# A nanobody against the helical face of a phosphotransferase IIA component

The target was the IIA component of the N,N'-diacetylchitobiose-specific phosphotransferase system, which bacteria use to import this sugar. The site lay across its helices, on a surface of mixed nonpolar, polar and charged side chains.

Target sequence: MEDLETIIMELLVNAGSARSSALTALQLARKGDFAAAEQAMAESHEFVKHAHKIQTQLIGLDEGSGKLPVNLITVHSQDHLMNAMVIQDLATDMIELYRRIPQ

Starting nanobody (VHH) sequence: EVQLLESGGGLVQPGGSLRLSCAASGFVFSNHPMYWVRQAPGKGPEWVSTILDNPSFTYYADSVKGRFTISRDNSKNTLYLQMNSLRAEDTAVYYCAKAGVDPSGTAKEYRGQGTLVTVSS

Predicted complex (target, then binder):
């Protein structure tokens, strides 16, 4: 059985990487490099995809009944995943705005 | 090409200290969370500590809390692990690591070759 600490840490790392890639995409779009921005967003989505697999693993261990202890680091890891997803949504719209600005 | 090179391992007595370094290249270091993993002889890998791209966010396994400190210097592309109050059970090969995405779009872990820390009387 995978150590719970390791699973939570993988979630944190992938959620953080997803957020960082989405912010990088926005920076690239600001500079007009939209091809690189699209690549950075694709990488961000892959990090979220992996984070969701880890989240599914946690749900399985919890069995929907609270077998897993709830503590601040567990909640915090979910916050980072949610933040990454919000940043992805905003970055997508902001990149489109940058595309419409004359270069 | 992501390259990670750990250094600073060695032989140390219980209660001693070591500082591990990880030189990073091939990616924008300041944009990425970084972490340390260790592997003791005959055991699977064990997560040790993580630092996010914002270095104010640091996290530790319970086994090392209060003894180890993760840090980074983004101007030098270097990750650090300060290890204090070392114990025999800290003996392991320590790896610097990051998450990544391979060319097929699948998540993967990048890690270096590792640096050996031996804690022995």
């Amino acid at each position: 059985m995978e150590d719970l600490e390791t699973i939570i840490m993988e979630l944190l790392v992938n959620a953080g990487s997803a957020r960082s890639s989405a912010l990088t995409a926005l920076q690239l779009a600001r500079k007009g490099d939209f091809a690189a921005a699209e690549q950075a967003m694709a990488e961000s989505h892959e990090f979220v995809k992996h984070a969701h697999k880890i989240q599914t693993q946690l749900i399985g261990l919890d069995e929907g009944s609270g077998k897993l202890p709830v503590n601040l680091i567990t909640v915090h890891s979910q916050d980072h995943l949610m933040n990454a997803m919000v940043i992805q949504d905003l970055a997508t719209d902001m990149i489109e705005l940058y595309r419409r600005i004359p270069q | 090409e992501v390259q990670l090179l750990e250094s600073g391992g060695g032989l140390v007595q219980p209660g001693g200290s070591l500082r591990l370094s990880c030189a990073a290249s091939g990616f924008v270091f300041s944009n990425h969370p970084m972490y340390w993993v260790r592997q003791a002889p005959g055991k699977g890998p064990e997560w040790v500590s993580t630092i996010l791209d914002n270095p104010s966010f640091t996290y530790y396994a319970d086994s090392v809390k209060g003894r180890f400190t993760i840090s980074r210097d983004n101007s030098k592309n270097t990750l650090y692990l300060q290890m204090n109050s070392l114990r025999a059970e800290d003996t392991a090969v320590y790896y610097c690591a990051k998450a990544g995405v391979d060319p097929s779009g699948t998540a993967k872990e990048y890690r270096g070759q590792g640096t050996l820390v031996t804690v022995s009387s």

All structures and binding effects were predicted by computation, and none was measured experimentally. Residues are numbered sequentially along each chain rather than by an antibody scheme. Every mutation was in the binder, and each candidate was made from the running best and ranked against it.

## The target's arginine and the CDR3 loop

The first candidate, D53Q+G100A, showed a large decrease in predicted affinity. In the starting design, D53 in CDR2 formed a salt bridge with target R19, while G100 in CDR3 only grazed target F47. The mutant could not be placed reliably on the target, so its contacts were unknown. Removing the charge or restricting a flexible glycine could each have been responsible.

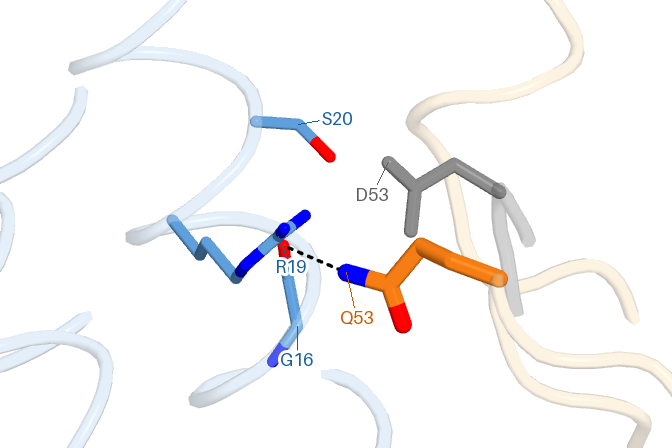
D53Q is shown near target G16, R19 and S20, with the old side chain gray, the new one orange and target residues blue. Throughout, dashed lines are the polar contacts of just the one model drawn; the text follows the consensus of the predictions, so the two can differ.

H32F+A107V increased predicted affinity and became the running best. In CDR1, H32 had lacked a consistent partner, whereas F32 rested against target S17. In CDR3, A107 had reached only target H50, and the larger valine also reached target E46 and F47. Framework D62 stopped packing against the like-charged target E5. Better surface coverage probably helped, although neither mutation was tested alone.

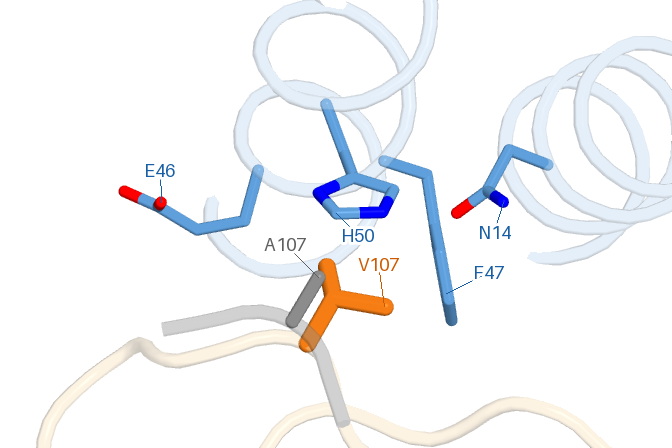
A107V is shown with target E46, F47 and H50.

With D53T+V107T, predicted affinity decreased sharply. T107 kept the valine's neighbors and added a hydrogen bond to target H50. T53, however, gave up the salt bridge and merely brushed target S20. Binder P33 also lost target S17, and binder F57 lost target H76. A second large loss with a neutral residue at position 53 suggested that its charge mattered, though a cost from the more polar T107 remained possible.

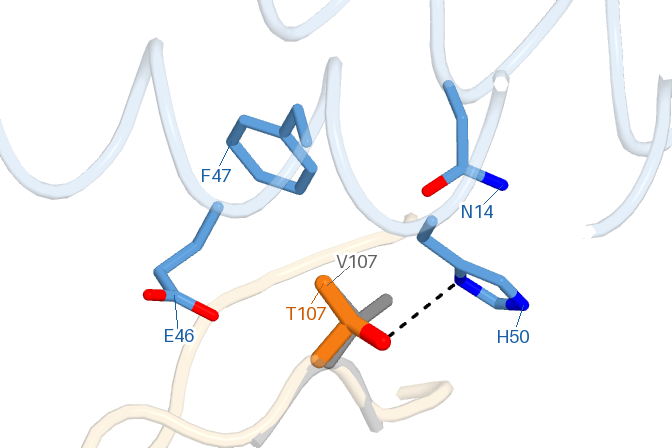
V107T is shown with target E46, F47 and H50.

## CDR2 and the neighboring loops

L52F+Y59F left predicted affinity about the same, and neither mutation was kept. Within CDR2, F52 settled against target L12 and H80, which leucine had scarcely reached. F59 retained target L12, I73 and H76 and added M9, but without the hydroxyl it lost the hydrogen bond to target H76. The changes may have offset each other, or both may have mattered little.

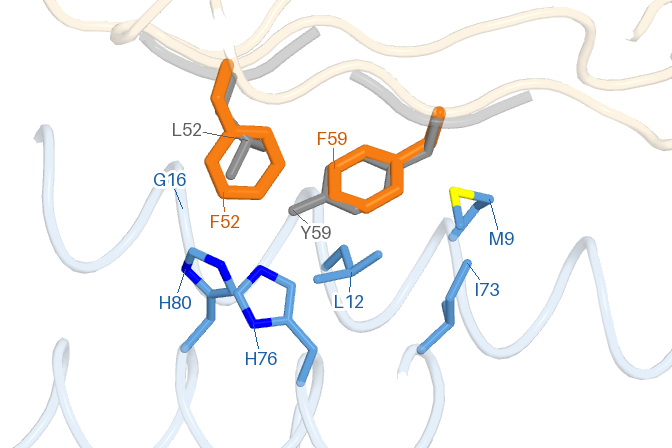
L52F+Y59F is shown with target M9, L12, I73, H76 and H80.

A large decrease in predicted affinity followed Y59W+V101K. Y59 had supplied packing and a hydrogen bond to target H76, and V101 in CDR3 had lain against target E43, E46 and F47. Lysine might seem suited to those glutamates, but no dependable model of the complex emerged, so contacts could not explain the result.

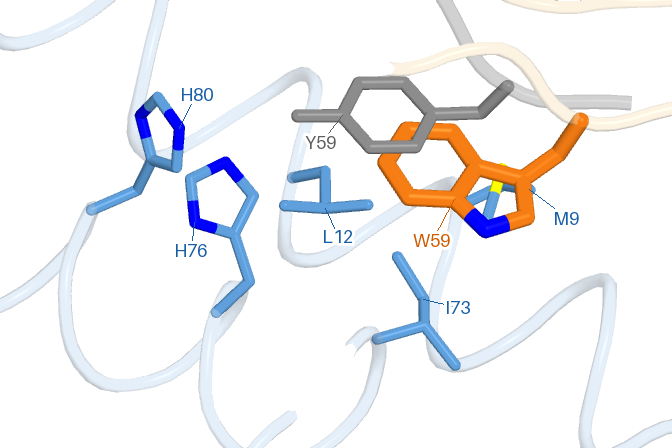
Y59W is shown with target M9, L12, I73 and H76.

P33T+T50L made no appreciable difference to predicted affinity and was set aside. In CDR2, L50 packed against target M9 and L12, where threonine had only skimmed target M9 and V13. In CDR1, T33 kept the proline's contact with target G16 but lost S17. Binder F32 also lost target S17, while Y59 lost target I73 and gained a hydrogen bond to target H80. Gains and losses apparently balanced.

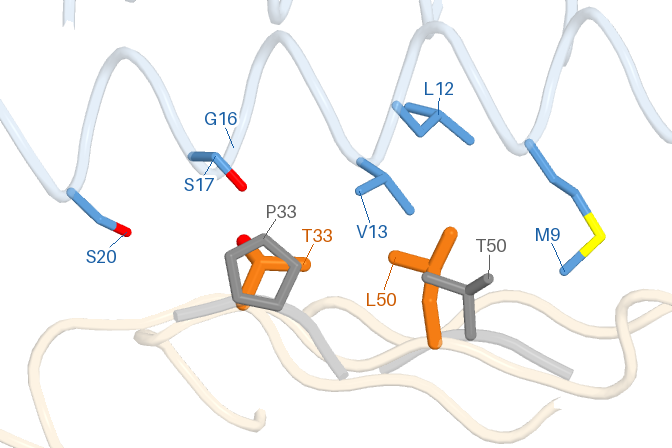
P33T+T50L is shown with target M9, L12, V13, G16 and S17.

V101I+V107I decreased predicted affinity. Each CDR3 side chain grew by one carbon, yet I101 met the same target residues as before, and I107 kept target F47 and H50 while losing E46. The extra bulk found no new partner, suggesting that valine fitted this helix better at one or both positions.

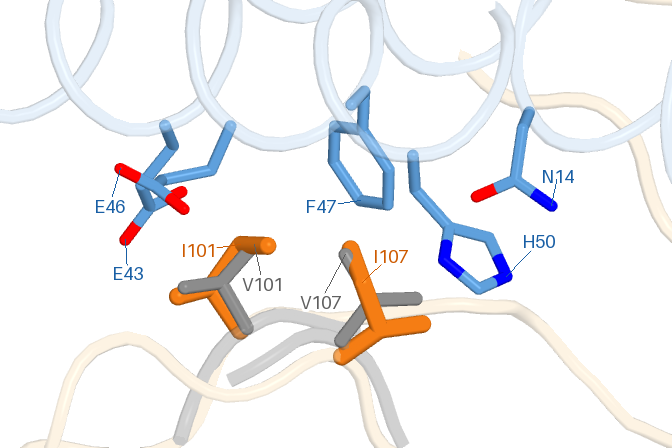
V101I+V107I is shown with target E43, E46, F47 and H50.

## Around the target's H76 and H80

Predicted affinity increased with L52F+F57E, and both mutations entered the running best. F52 replaced the leucine's glancing contacts with packing against target L12, G16 and H80. Also in CDR2, F57 had simply leaned on target H76, whereas E57 hydrogen-bonded to both H76 and H80. A carboxylate is a good acceptor for histidine NH groups. The earlier neutral result with L52F pointed toward the glutamate, although Y59F could have masked a benefit there.

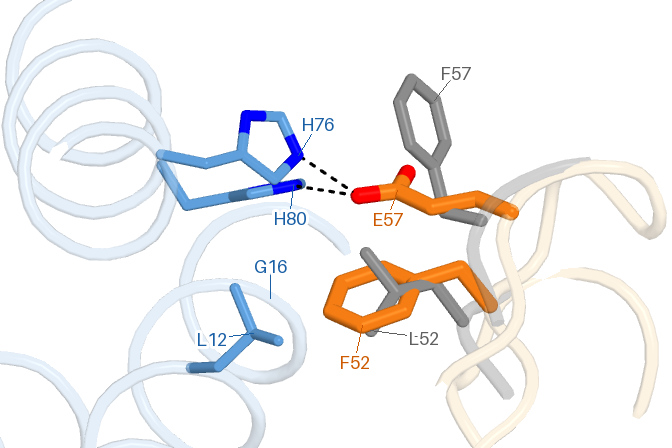
L52F+F57E is shown with target L12, G16, H76 and H80.

P33Y+F52S brought a decrease in predicted affinity. Y33 kept target G16 and formed a hydrogen bond to target H80, but lost S17. The small S52 had no persistent contact in place of the ring's packing, and binder F32 lost target S20. The new hydrogen bond seemed insufficient to repay these losses.

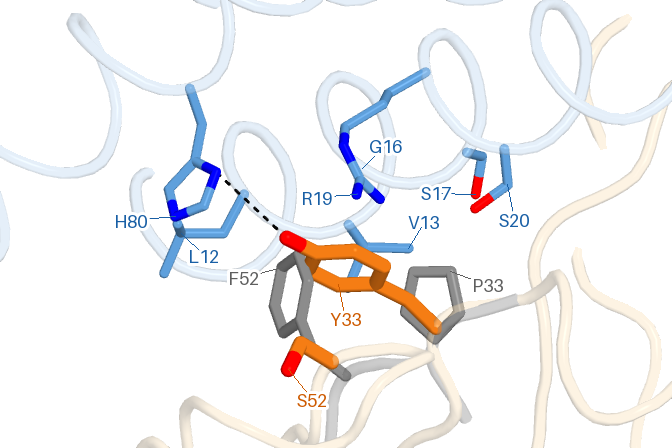
P33Y+F52S is shown with target L12, G16, S17, S20 and H80.

For E57F+V101L, the decrease in predicted affinity was large. Restoring F57 exchanged the hydrogen bonds to target H76 and H80 for packing against H76 alone. L101 retained the valine's partners, target E43, E46 and F47. The visible loss was therefore at position 57, which supported a role for glutamate, though leucine's different shape may also have contributed.

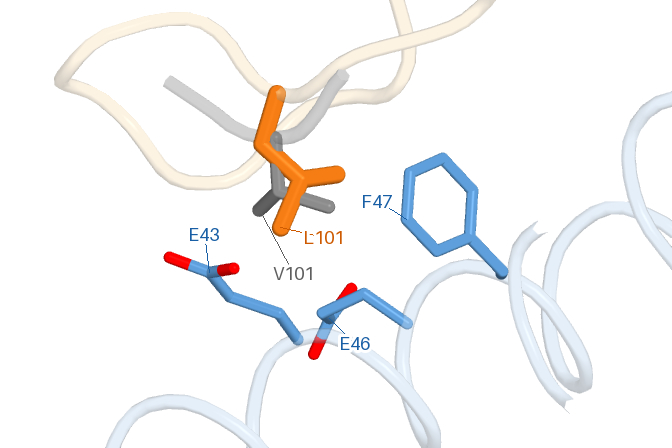
V101L is shown with target E43, E46 and F47.

## Binder position 59 and the nonpolar patches

F32L+Y59L decreased predicted affinity. F32 had packed against target S20 in the running best, and leucine hardly reached it. Y59 had covered target M9, L12 and I73 and hydrogen-bonded to H76, but L59 retained only I73. Binder N31 also lost a hydrogen bond to target Q27. Leucine preserved hydrophobic character but apparently lacked the reach of the rings.

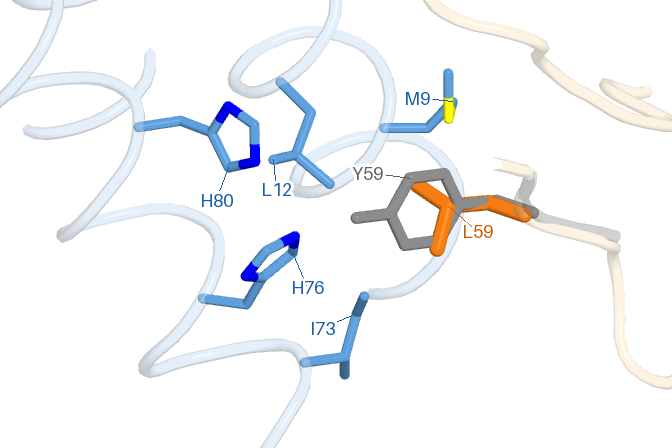
Y59L is shown with target M9, L12, I73 and H76.

The pair T50F+Y59W also lowered predicted affinity. F50 spread over target M9, L12 and V13, where threonine had made only slight contact with V13. Binder Y35 gained target M9, and framework W47 gained target T6. W59 lay against target L12, I73 and H76, but lost M9 and the hydrogen bond to H76. Wider contact thus brought no benefit, perhaps because the large rings competed for one patch.

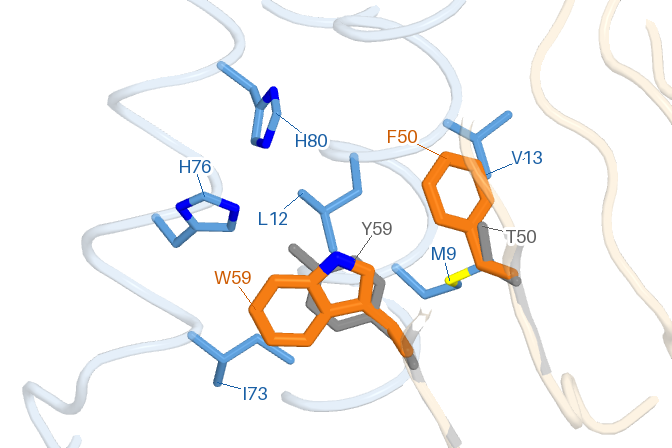
T50F+Y59W is shown with target M9, L12, V13, I73 and H76.

Y59F+V101K decreased predicted affinity steeply. F59 packed against target M9, L12 and H76, losing I73 and the hydrogen bond. K101 stayed beside target E43 and E46 without forming a salt bridge, and lost target F47. Because Y59F had appeared in a neutral candidate and both V101K candidates fared very poorly, lysine was the likelier cause. Nonpolar contact with target F47 seemed more useful than an opposite charge near the glutamates.

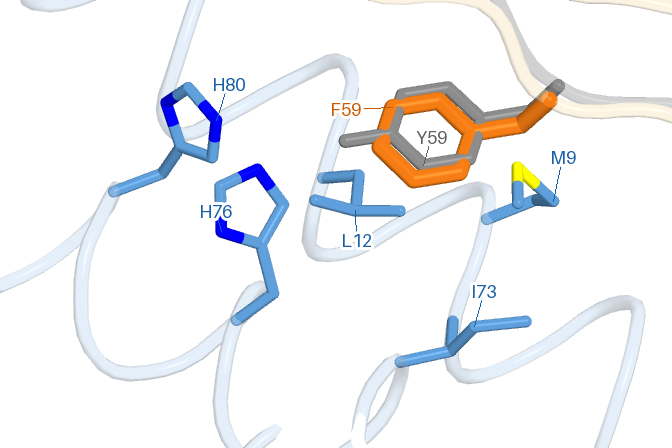
Y59F is shown with target M9, L12, I73 and H76.

## Along the target's first helix

N31L+A99Y raised predicted affinity and became the running best. In CDR1, L31 kept the backbone hydrogen bond to target S20 and traded the asparagine's hydrogen bonds to target T24 and Q27 for packing against L23. In CDR3, A99 had touched only target F47, while tyrosine also extended to target E10, V13 and N14, spanning two helices. Binder P33 gained target V13. The added packing plausibly outweighed the lost polar bonds, but each mutation's share was unresolved.

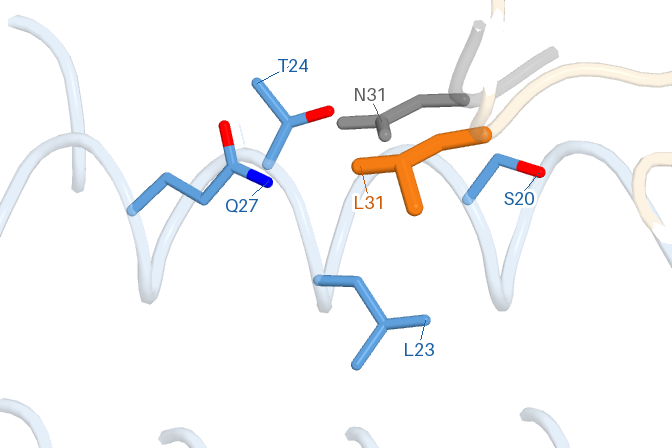
N31L is shown with target S20, L23, T24 and Q27.

Predicted affinity decreased greatly with L31Y+F52N. Y31 preserved the leucine's contacts and added packing against target S20. N52, by contrast, lost target L12 and scarcely reached H80, while binder Y59 shifted from target M9 to H76. As with serine, a small polar residue seemed a poor substitute for F52, although a penalty from Y31 could not be excluded.

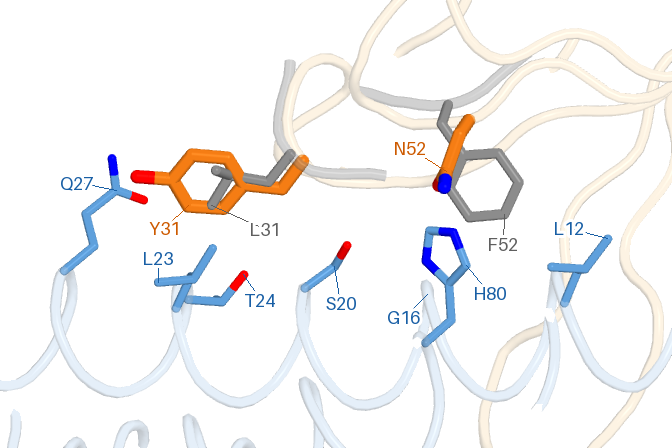
L31Y+F52N is shown with target L12, S20, L23 and H80.

F52R+E57A produced a decrease in predicted affinity. R52 still lay against target H80, but lost L12 and brought a positive charge close to target R19. A57 had no lasting contact in place of the hydrogen bonds to the target histidines. Binder Y59 gained packing against target H76, and Y99 gained a hydrogen bond to target E10, apparently too little to compensate.

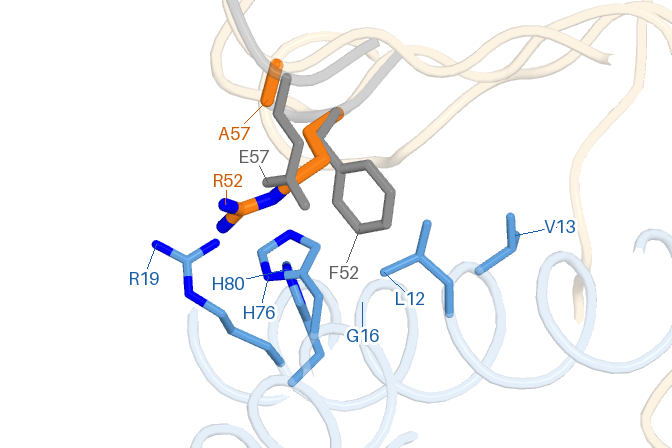
F52R+E57A is shown with target L12, R19, H76 and H80.

## The interface as a whole

The best design overall carried N31L+H32F+L52F+F57E+A99Y+A107V. Its predicted affinity showed a large increase over the start, and its interface was modelled with confidence.

Final sequence: EVQLLESGGGLVQPGGSLRLSCAASGFVFSLFPMYWVRQAPGKGPEWVSTIFDNPSETYYADSVKGRFTISRDNSKNTLYLQMNSLRAEDTAVYYCAKYGVDPSGTVKEYRGQGTLVTVSS

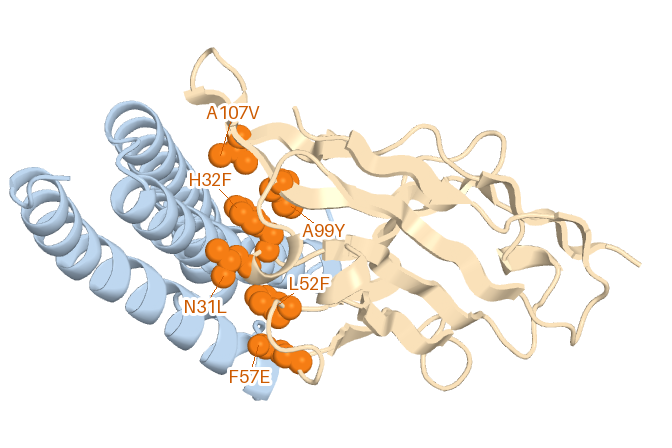
The final complex is shown with the target pale blue, the binder pale orange and the side chains that differ from the start as orange spheres.

The predictions favored acidic side chains at two CDR2 positions: D53 opposite target R19, and E57 within hydrogen-bonding reach of target H76 and H80. Around them they favored aromatic packing, with F52 on target L12 and H80, Y59 on target M9, L12 and I73, and Y99 between the target's first helix and its F47. Compact valines at binder positions 101 and 107 suited the surface around target F47, while L31, F32 and P33 covered the first helix from target V13 to L23.

The predictions disfavored candidates that removed either acid, put a small polar or positive residue at position 52, placed lysine at 101, or enlarged the CDR3 valines. Those with leucine or tryptophan at 59 also ranked lower. Since mutations came in pairs, these preferences remained inferences, but together they favored side chains matched in shape and charge to their patch over added bulk alone.